# Redesigning an antibody against a HicB-like antitoxin

The target is a bacterial protein containing a HicB-like antitoxin domain.

Target sequence: MARKIVEKVLRYNAVFEPAEEGGFSVTVPKLPGLVTEGDTFEEALEMVKDAIEGYLLVLQEQKERIPDPDDKSITALVDVKFPNRKFATT

Starting antibody, numbered sequentially along each chain: VH: EVQLLESGGGLVQPGGSLRLSCAASGFTISEYRMSWVRQAPGKGLEWVSSISEGDGNTYYADSVKGRFTISRDNSKNTLYLQMNSLRAEDTAVYYCARRGSPDSPDPGAFLVWGQGTTVTVSS VL: QAVLTQPASLSASPGASASLTCTLRSGIFVVFFQVYWYQQKPGSPPQYLLRYYSDSKKQQGSGVPSRFSGSKDASANAGILLISGLQSEDEADYYCMIRQISGRVFGGGTKLTVL

Nothing here has been measured: all structures and effects on binding are a model's predictions.

## Round 1: F to Y at VL position 32

VL F32, in CDR-L1, rests against target G33, L34, A51 and Y55, and its backbone hydrogen-bonds to T36. Should we expect weaker binding with tyrosine here?

Prediction: No, better binding is expected, and this variant becomes the template, the design that further changes build on.

VL Y32 keeps the backbone bond and now lies against target L34, V35, T36 and A51, while VL K57 gains a salt bridge to target E43. The hydroxylated ring may settle better along the target's strand.

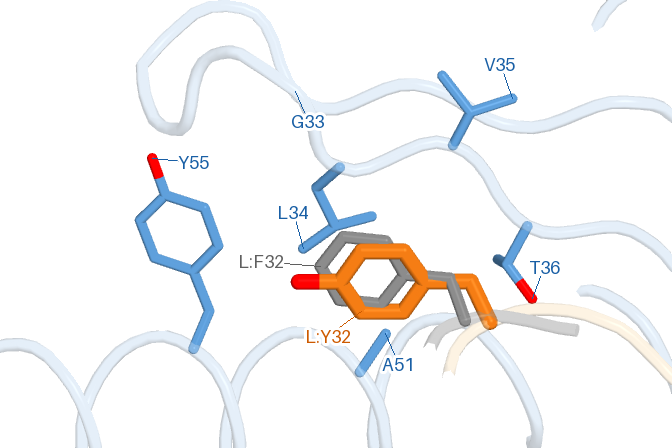
F to Y at VL position 32 near target L34, T36 and A51, with the old side chain gray, the new one orange and target residues blue. In every panel, a dashed line is a polar contact in that particular model; the text follows the consensus of the predictions, so the two can differ.

## Round 2: R to N at VH position 33

VH R33, in CDR-H1, hydrogen-bonds to the backbone of target E21. Does asparagine raise binding?

Prediction: It doesn't; it lowers predicted binding, so the template stays.

VH N33 only grazes E21, probably lacking the reach for that bond. A new salt bridge between VL K57 and target E46 does not compensate.

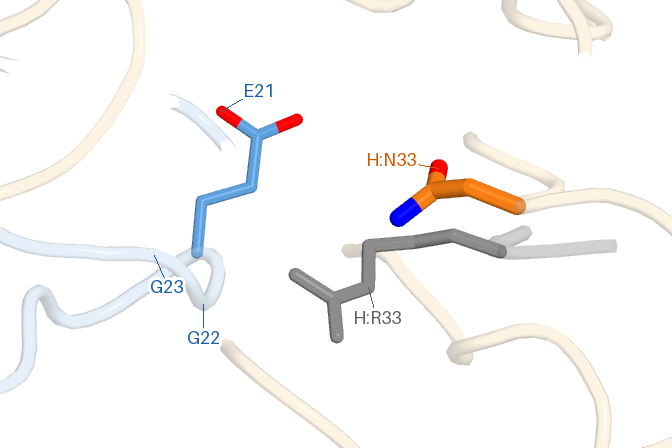
R to N at VH position 33, beside target E21, G22 and G23.

## Round 3: Y to V at VL position 32

VL Y32 covers target L34, V35, T36 and A51. Would valine tighten or loosen the grip?

Prediction: Loosen it greatly, in the model. Tyrosine stays.

The variant cannot be placed reliably on the target, so its contacts are unknown. A small, branched side chain plausibly cannot replace a broad ring.

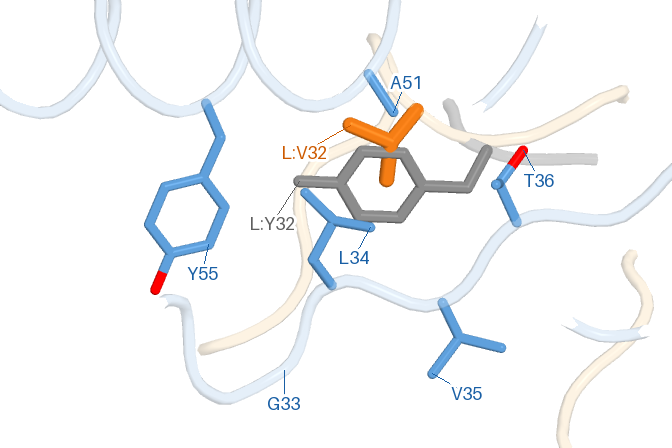
Y to V at VL position 32, with target L34, V35, T36 and A51.

## Round 4: F to L at VL position 33

VL F33, in CDR-L1, leans on target E37. Would one anticipate poorer binding with leucine?

Prediction: No, one would anticipate an improvement. Leucine joins the template.

VL L33 only brushes target V35, T36 and E37, and VL Y32 loses its packing against V35. However, VL Q34 gains a hydrogen bond to target E37. Removing bulk may give that polar pair room to meet.

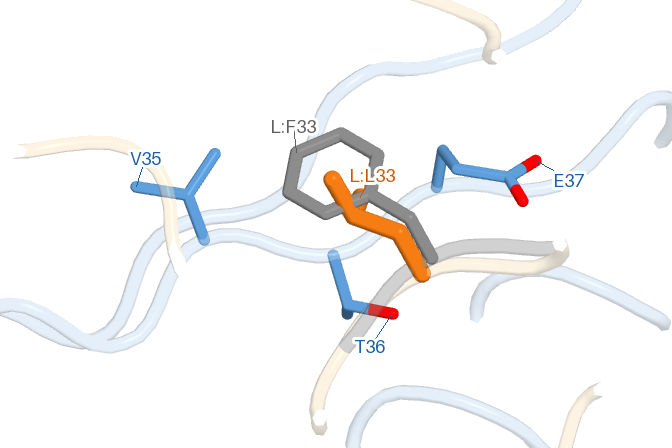
F to L at VL position 33, next to target V35, T36 and E37.

## Round 5: I to T at VL position 101

VL I101, in CDR-L3, sits against target E17, A19 and S25 and shares a backbone-to-backbone hydrogen bond with E20. Does threonine improve binding?

Prediction: No, computed binding falls, and isoleucine is kept.

Threonine preserves the backbone bond and adds a hydrogen bond to target S25, but gives up the packing. Nonpolar contact seems to be worth more here than the added bond.

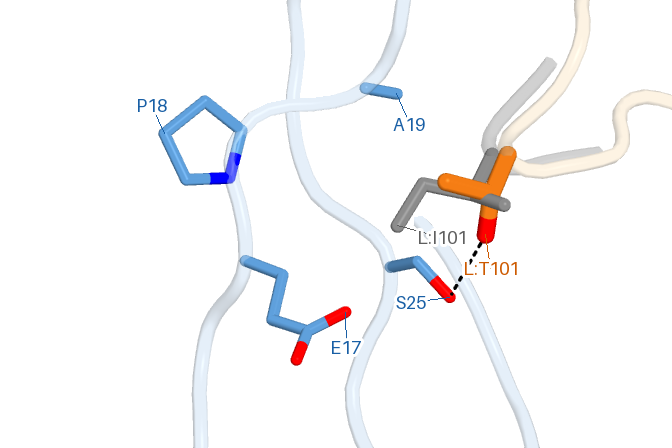
I to T at VL position 101, near target E17, A19 and S25.

## Round 6: R to S at VH position 33

VH R33 reaches the backbone of target E21. Would serine strengthen or weaken the hold?

Prediction: It is expected to weaken it, leaving the template unchanged.

Serine makes no lasting target contact, and E21 also loses its packing with VH S50 and its salt bridge to VH R99. These losses apparently outweigh new backbone-mediated bonds from VL R99 to target G38 and VL R104 to target E21.

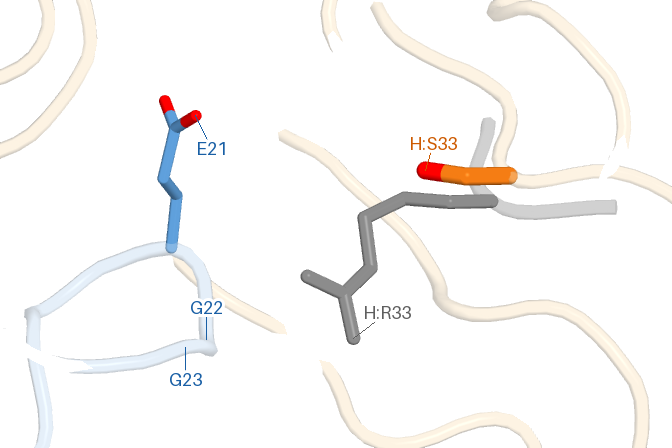
R to S at VH position 33, with target E21, G22 and G23.

## Round 7: S to G at VH position 50

VH S50, in CDR-H2, touches and hydrogen-bonds to target E21. Should the glycine variant bind less well than the template?

Prediction: No, comparable binding is anticipated. The template retains serine.

Glycine loses steady contact with the target, but VH R99 picks up a hydrogen bond to the backbone of target E21, which may offset the loss.

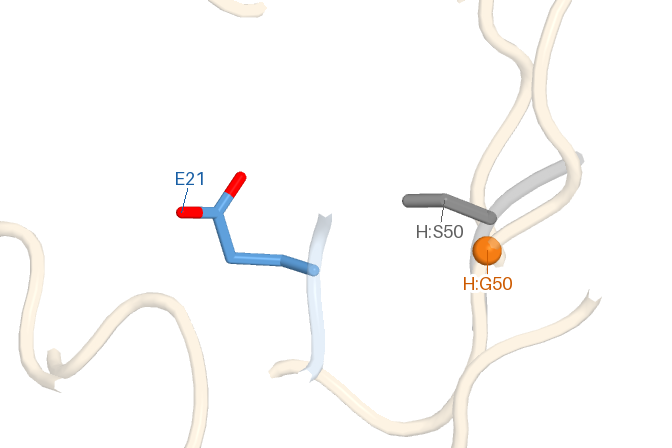
S to G at VH position 50, beside target E21.

## Round 8: Y to L at VL position 32

In the current template, VL Y32 presses against target L34, T36 and A51. Does leucine increase binding?

Prediction: It doesn't; predicted binding drops sharply, and the change is discarded.

As with valine, no trustworthy bound arrangement emerges. Hydrophobicity alone seems insufficient: the flat ring shared by phenylalanine and tyrosine is probably what matters.

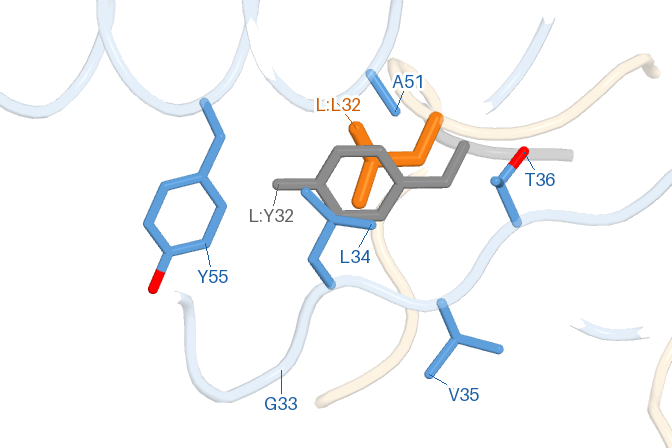
Y to L at VL position 32, near target L34, T36 and A51.

## Round 9: I to L at VL position 101

VL I101 contacts target E17, A19 and S25. Would leucine tighten or loosen the grip?

Prediction: Neither, likely, so the template keeps isoleucine.

Leucine reproduces that packing and the backbone bond to target E20. Set beside threonine, this suggests that nonpolar bulk matters more than exact branching.

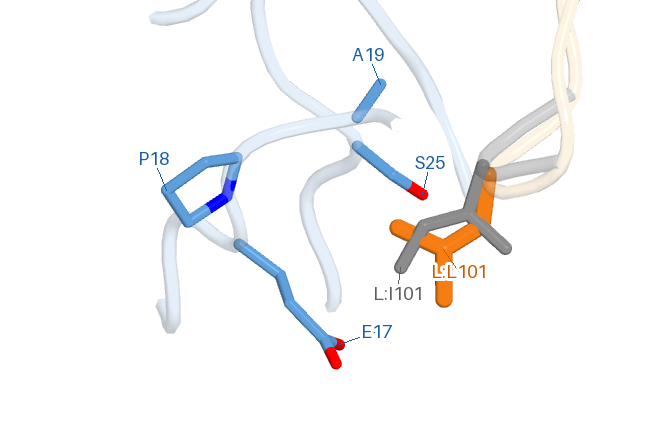
I to L at VL position 101, with target E17, A19 and S25.

## Round 10: Y to K at VL position 53

VL Y53, in CDR-L2, lies on the target helix at M47 and D50 and hydrogen-bonds to D50. Would we expect lysine to weaken binding?

Prediction: Yes, much weaker binding is expected. Tyrosine remains.

Lysine forms a salt bridge with target D50, touches M47 and bonds to its backbone. Meanwhile, VL Q34 loses its bond to target E37, and VL K57 its bridge to target E43. The rigid ring may support these neighbors in a way a flexible chain cannot.

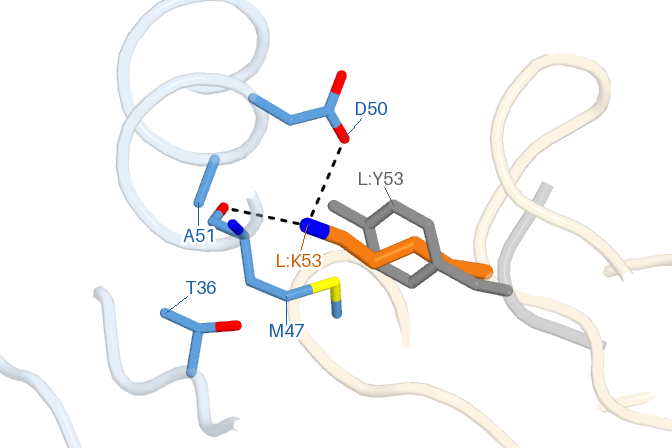
Y to K at VL position 53, beside target M47, D50 and A51.

## Round 11: R to A at VH position 33

VH R33 donates a hydrogen bond to the backbone of target E21. Does alanine raise binding?

Prediction: No, modelled binding declines, and the template stands.

Alanine has no stable target contact and no side-chain donor. Target E37 also loses a backbone hydrogen bond with VL Q34 and a salt bridge with VL R99, suggesting that the disturbance spreads.

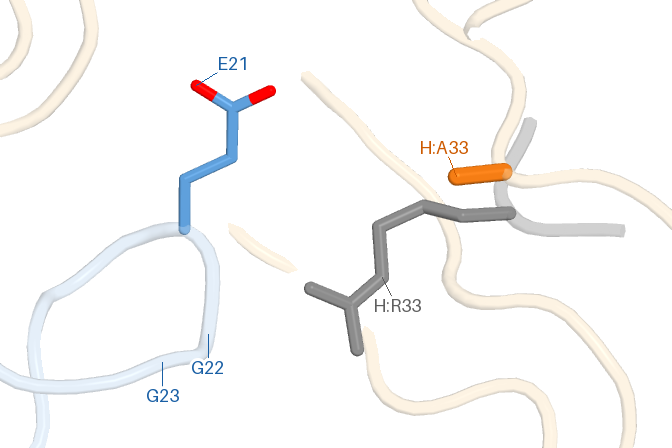
R to A at VH position 33, near target E21, G22 and G23.

## Round 12: R to N at VH position 99

VH R99, in CDR-H3, forms salt bridges with target E21 and D39. Would asparagine make the hold firmer or looser?

Prediction: Looser, by computation. Arginine is retained.

Asparagine hydrogen-bonds to E21, but the bridges disappear, as does the VH S50 bond to E21. Added packing elsewhere, including VH P107 on target D39, seems a poor substitute for positive charge between these acids.

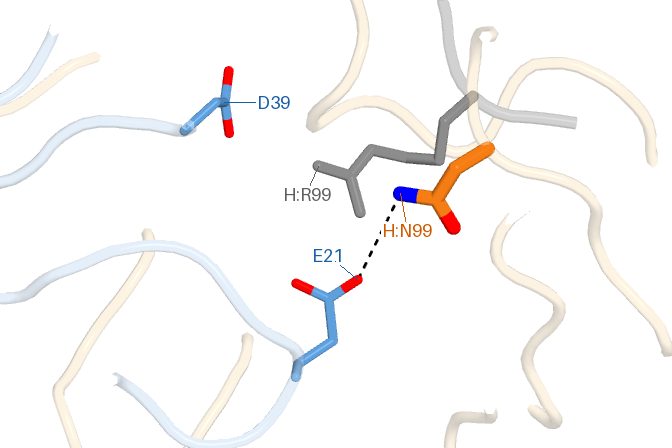
R to N at VH position 99, with target E21 and D39.

## Round 13: G to H at VH position 108

VH G108, in CDR-H3, hydrogen-bonds through its backbone to target D39. Should we anticipate weaker binding with histidine?

Prediction: Yes, a large loss is anticipated, so glycine stays.

Histidine touches and hydrogen-bonds to D39, but VH R99 loses its salt bridge there. The links from VH Y59 to target G22 and VL Q34 to target E37 also go. The ring probably crowds this junction.

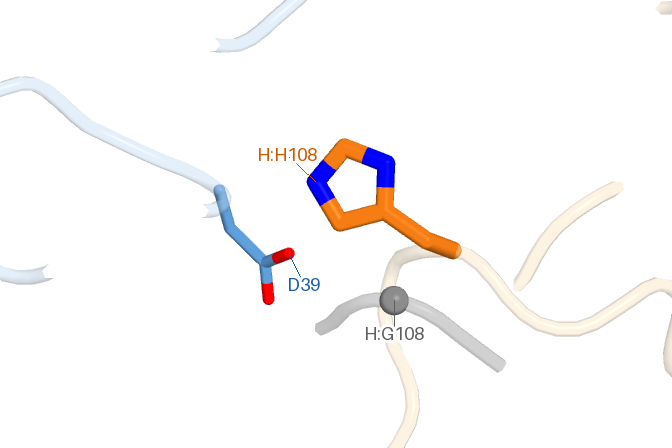
G to H at VH position 108, next to target D39.

## Round 14: R to G at VH position 33

Glycine removes the VH R33 side chain that bonds to the backbone of target E21. Does that help binding?

Prediction: It doesn't; predicted binding falls steeply. The template is unchanged.

Glycine has no persistent target contact. Some packing appears elsewhere, but VH Y59, VL Y32 and VL R99 lose theirs on target G22, T36 and D39, respectively. Every replacement tried here forfeits arginine's bond, and glycine may also make the loop too flexible.

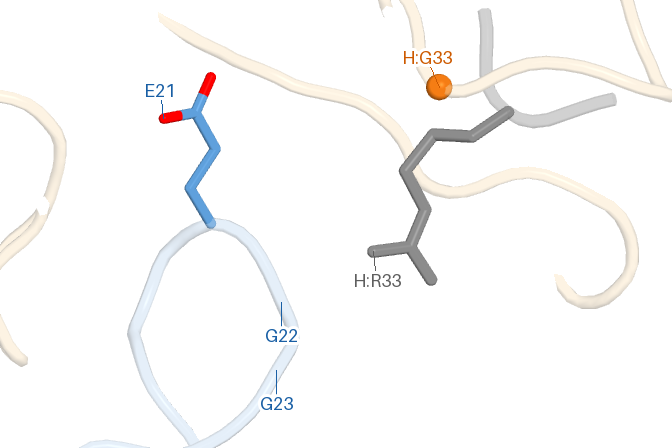
R to G at VH position 33, beside target E21, G22 and G23.

## Round 15: P to R at VH position 107

VH P107, in CDR-H3, makes only glancing contact with target D39. Would arginine tighten or loosen the grip?

Prediction: Tighten it, according to the model. Arginine enters the template.

VH R107 lies along target D39 and forms a salt bridge with E43 on the target helix. Its reach and charge likely outweigh the loss of the VH G108 backbone bond to D39.

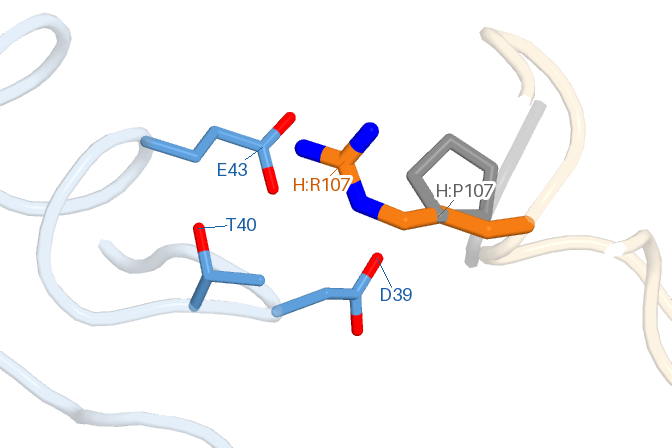
P to R at VH position 107, with target D39, T40 and E43.

## Round 16: G to R at VL position 103

VL G103, in CDR-L3, just skims target E20. Would one expect the arginine variant to bind less well?

Prediction: Yes, far weaker binding is expected, and glycine is kept.

The model finds no dependable placement, so contacts cannot explain the result. Despite the nearby acid, the loop may need glycine's small size or backbone freedom.

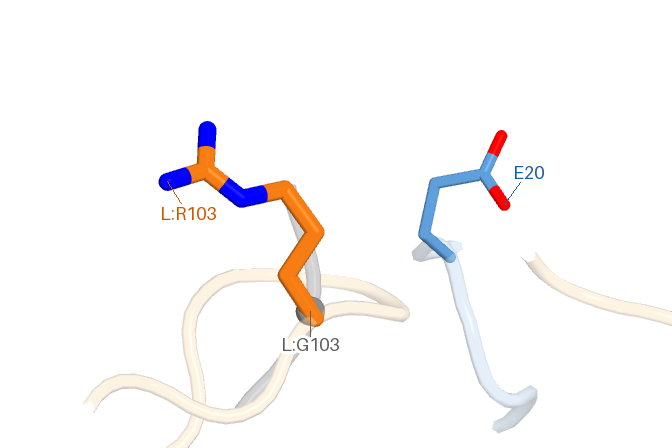
G to R at VL position 103 near target E20, with the variant overlaid on the template's pose.

## The resulting design

The best design carries F to Y at VL position 32, F to L at VL position 33 and P to R at VH position 107. It is predicted to bind far better than the starting antibody, with a confidently modelled interface.

Final sequence: VH: EVQLLESGGGLVQPGGSLRLSCAASGFTISEYRMSWVRQAPGKGLEWVSSISEGDGNTYYADSVKGRFTISRDNSKNTLYLQMNSLRAEDTAVYYCARRGSPDSPDRGAFLVWGQGTTVTVSS VL: QAVLTQPASLSASPGASASLTCTLRSGIFVVYLQVYWYQQKPGSPPQYLLRYYSDSKKQQGSGVPSRFSGSKDASANAGILLISGLQSEDEADYYCMIRQISGRVFGGGTKLTVL

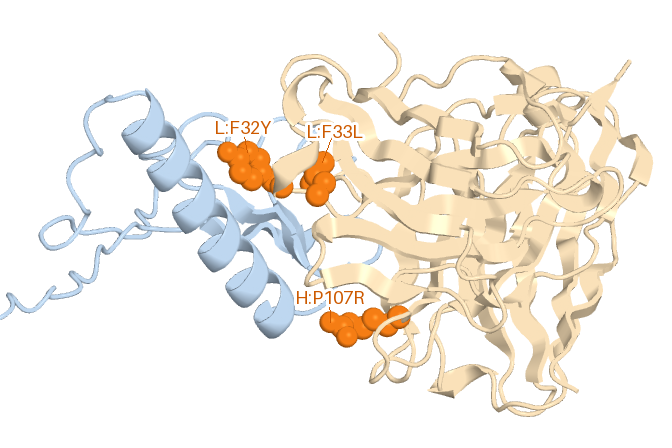
The whole final complex, with the target pale blue, the antibody pale orange and the changed side chains as orange spheres.

## What this target wants

The predictions favor long, positive side chains facing the target's acids. VH R99 and VL R104 pair with target E21 and D39, VL R99 with target E37 and D39, VH K65 with target E20, and VH R107 and VL K57 with target E43. At VH 33, arginine reaches the backbone of target E21 and outperforms every shorter residue tried.

Elsewhere, the predictions reward shape. They favor an aromatic ring at VL 32, preferably tyrosine, against target L34, T36 and A51, and tyrosine at VL 53 against target M47 and D50. Leucine is preferred to phenylalanine at VL 33, either isoleucine or leucine suits VL 101, and VH 50 tolerates serine or glycine.

They argue against shortening the arginines at VH 33 and VH 99, trading packing for a polar bond at VL 101, or putting bulky residues in place of VH G108 and VL G103. Even on this acidic surface, added positive charge is predicted to help only where it fits: it pays at VH 107 but costs heavily at VL 53 and VL 103.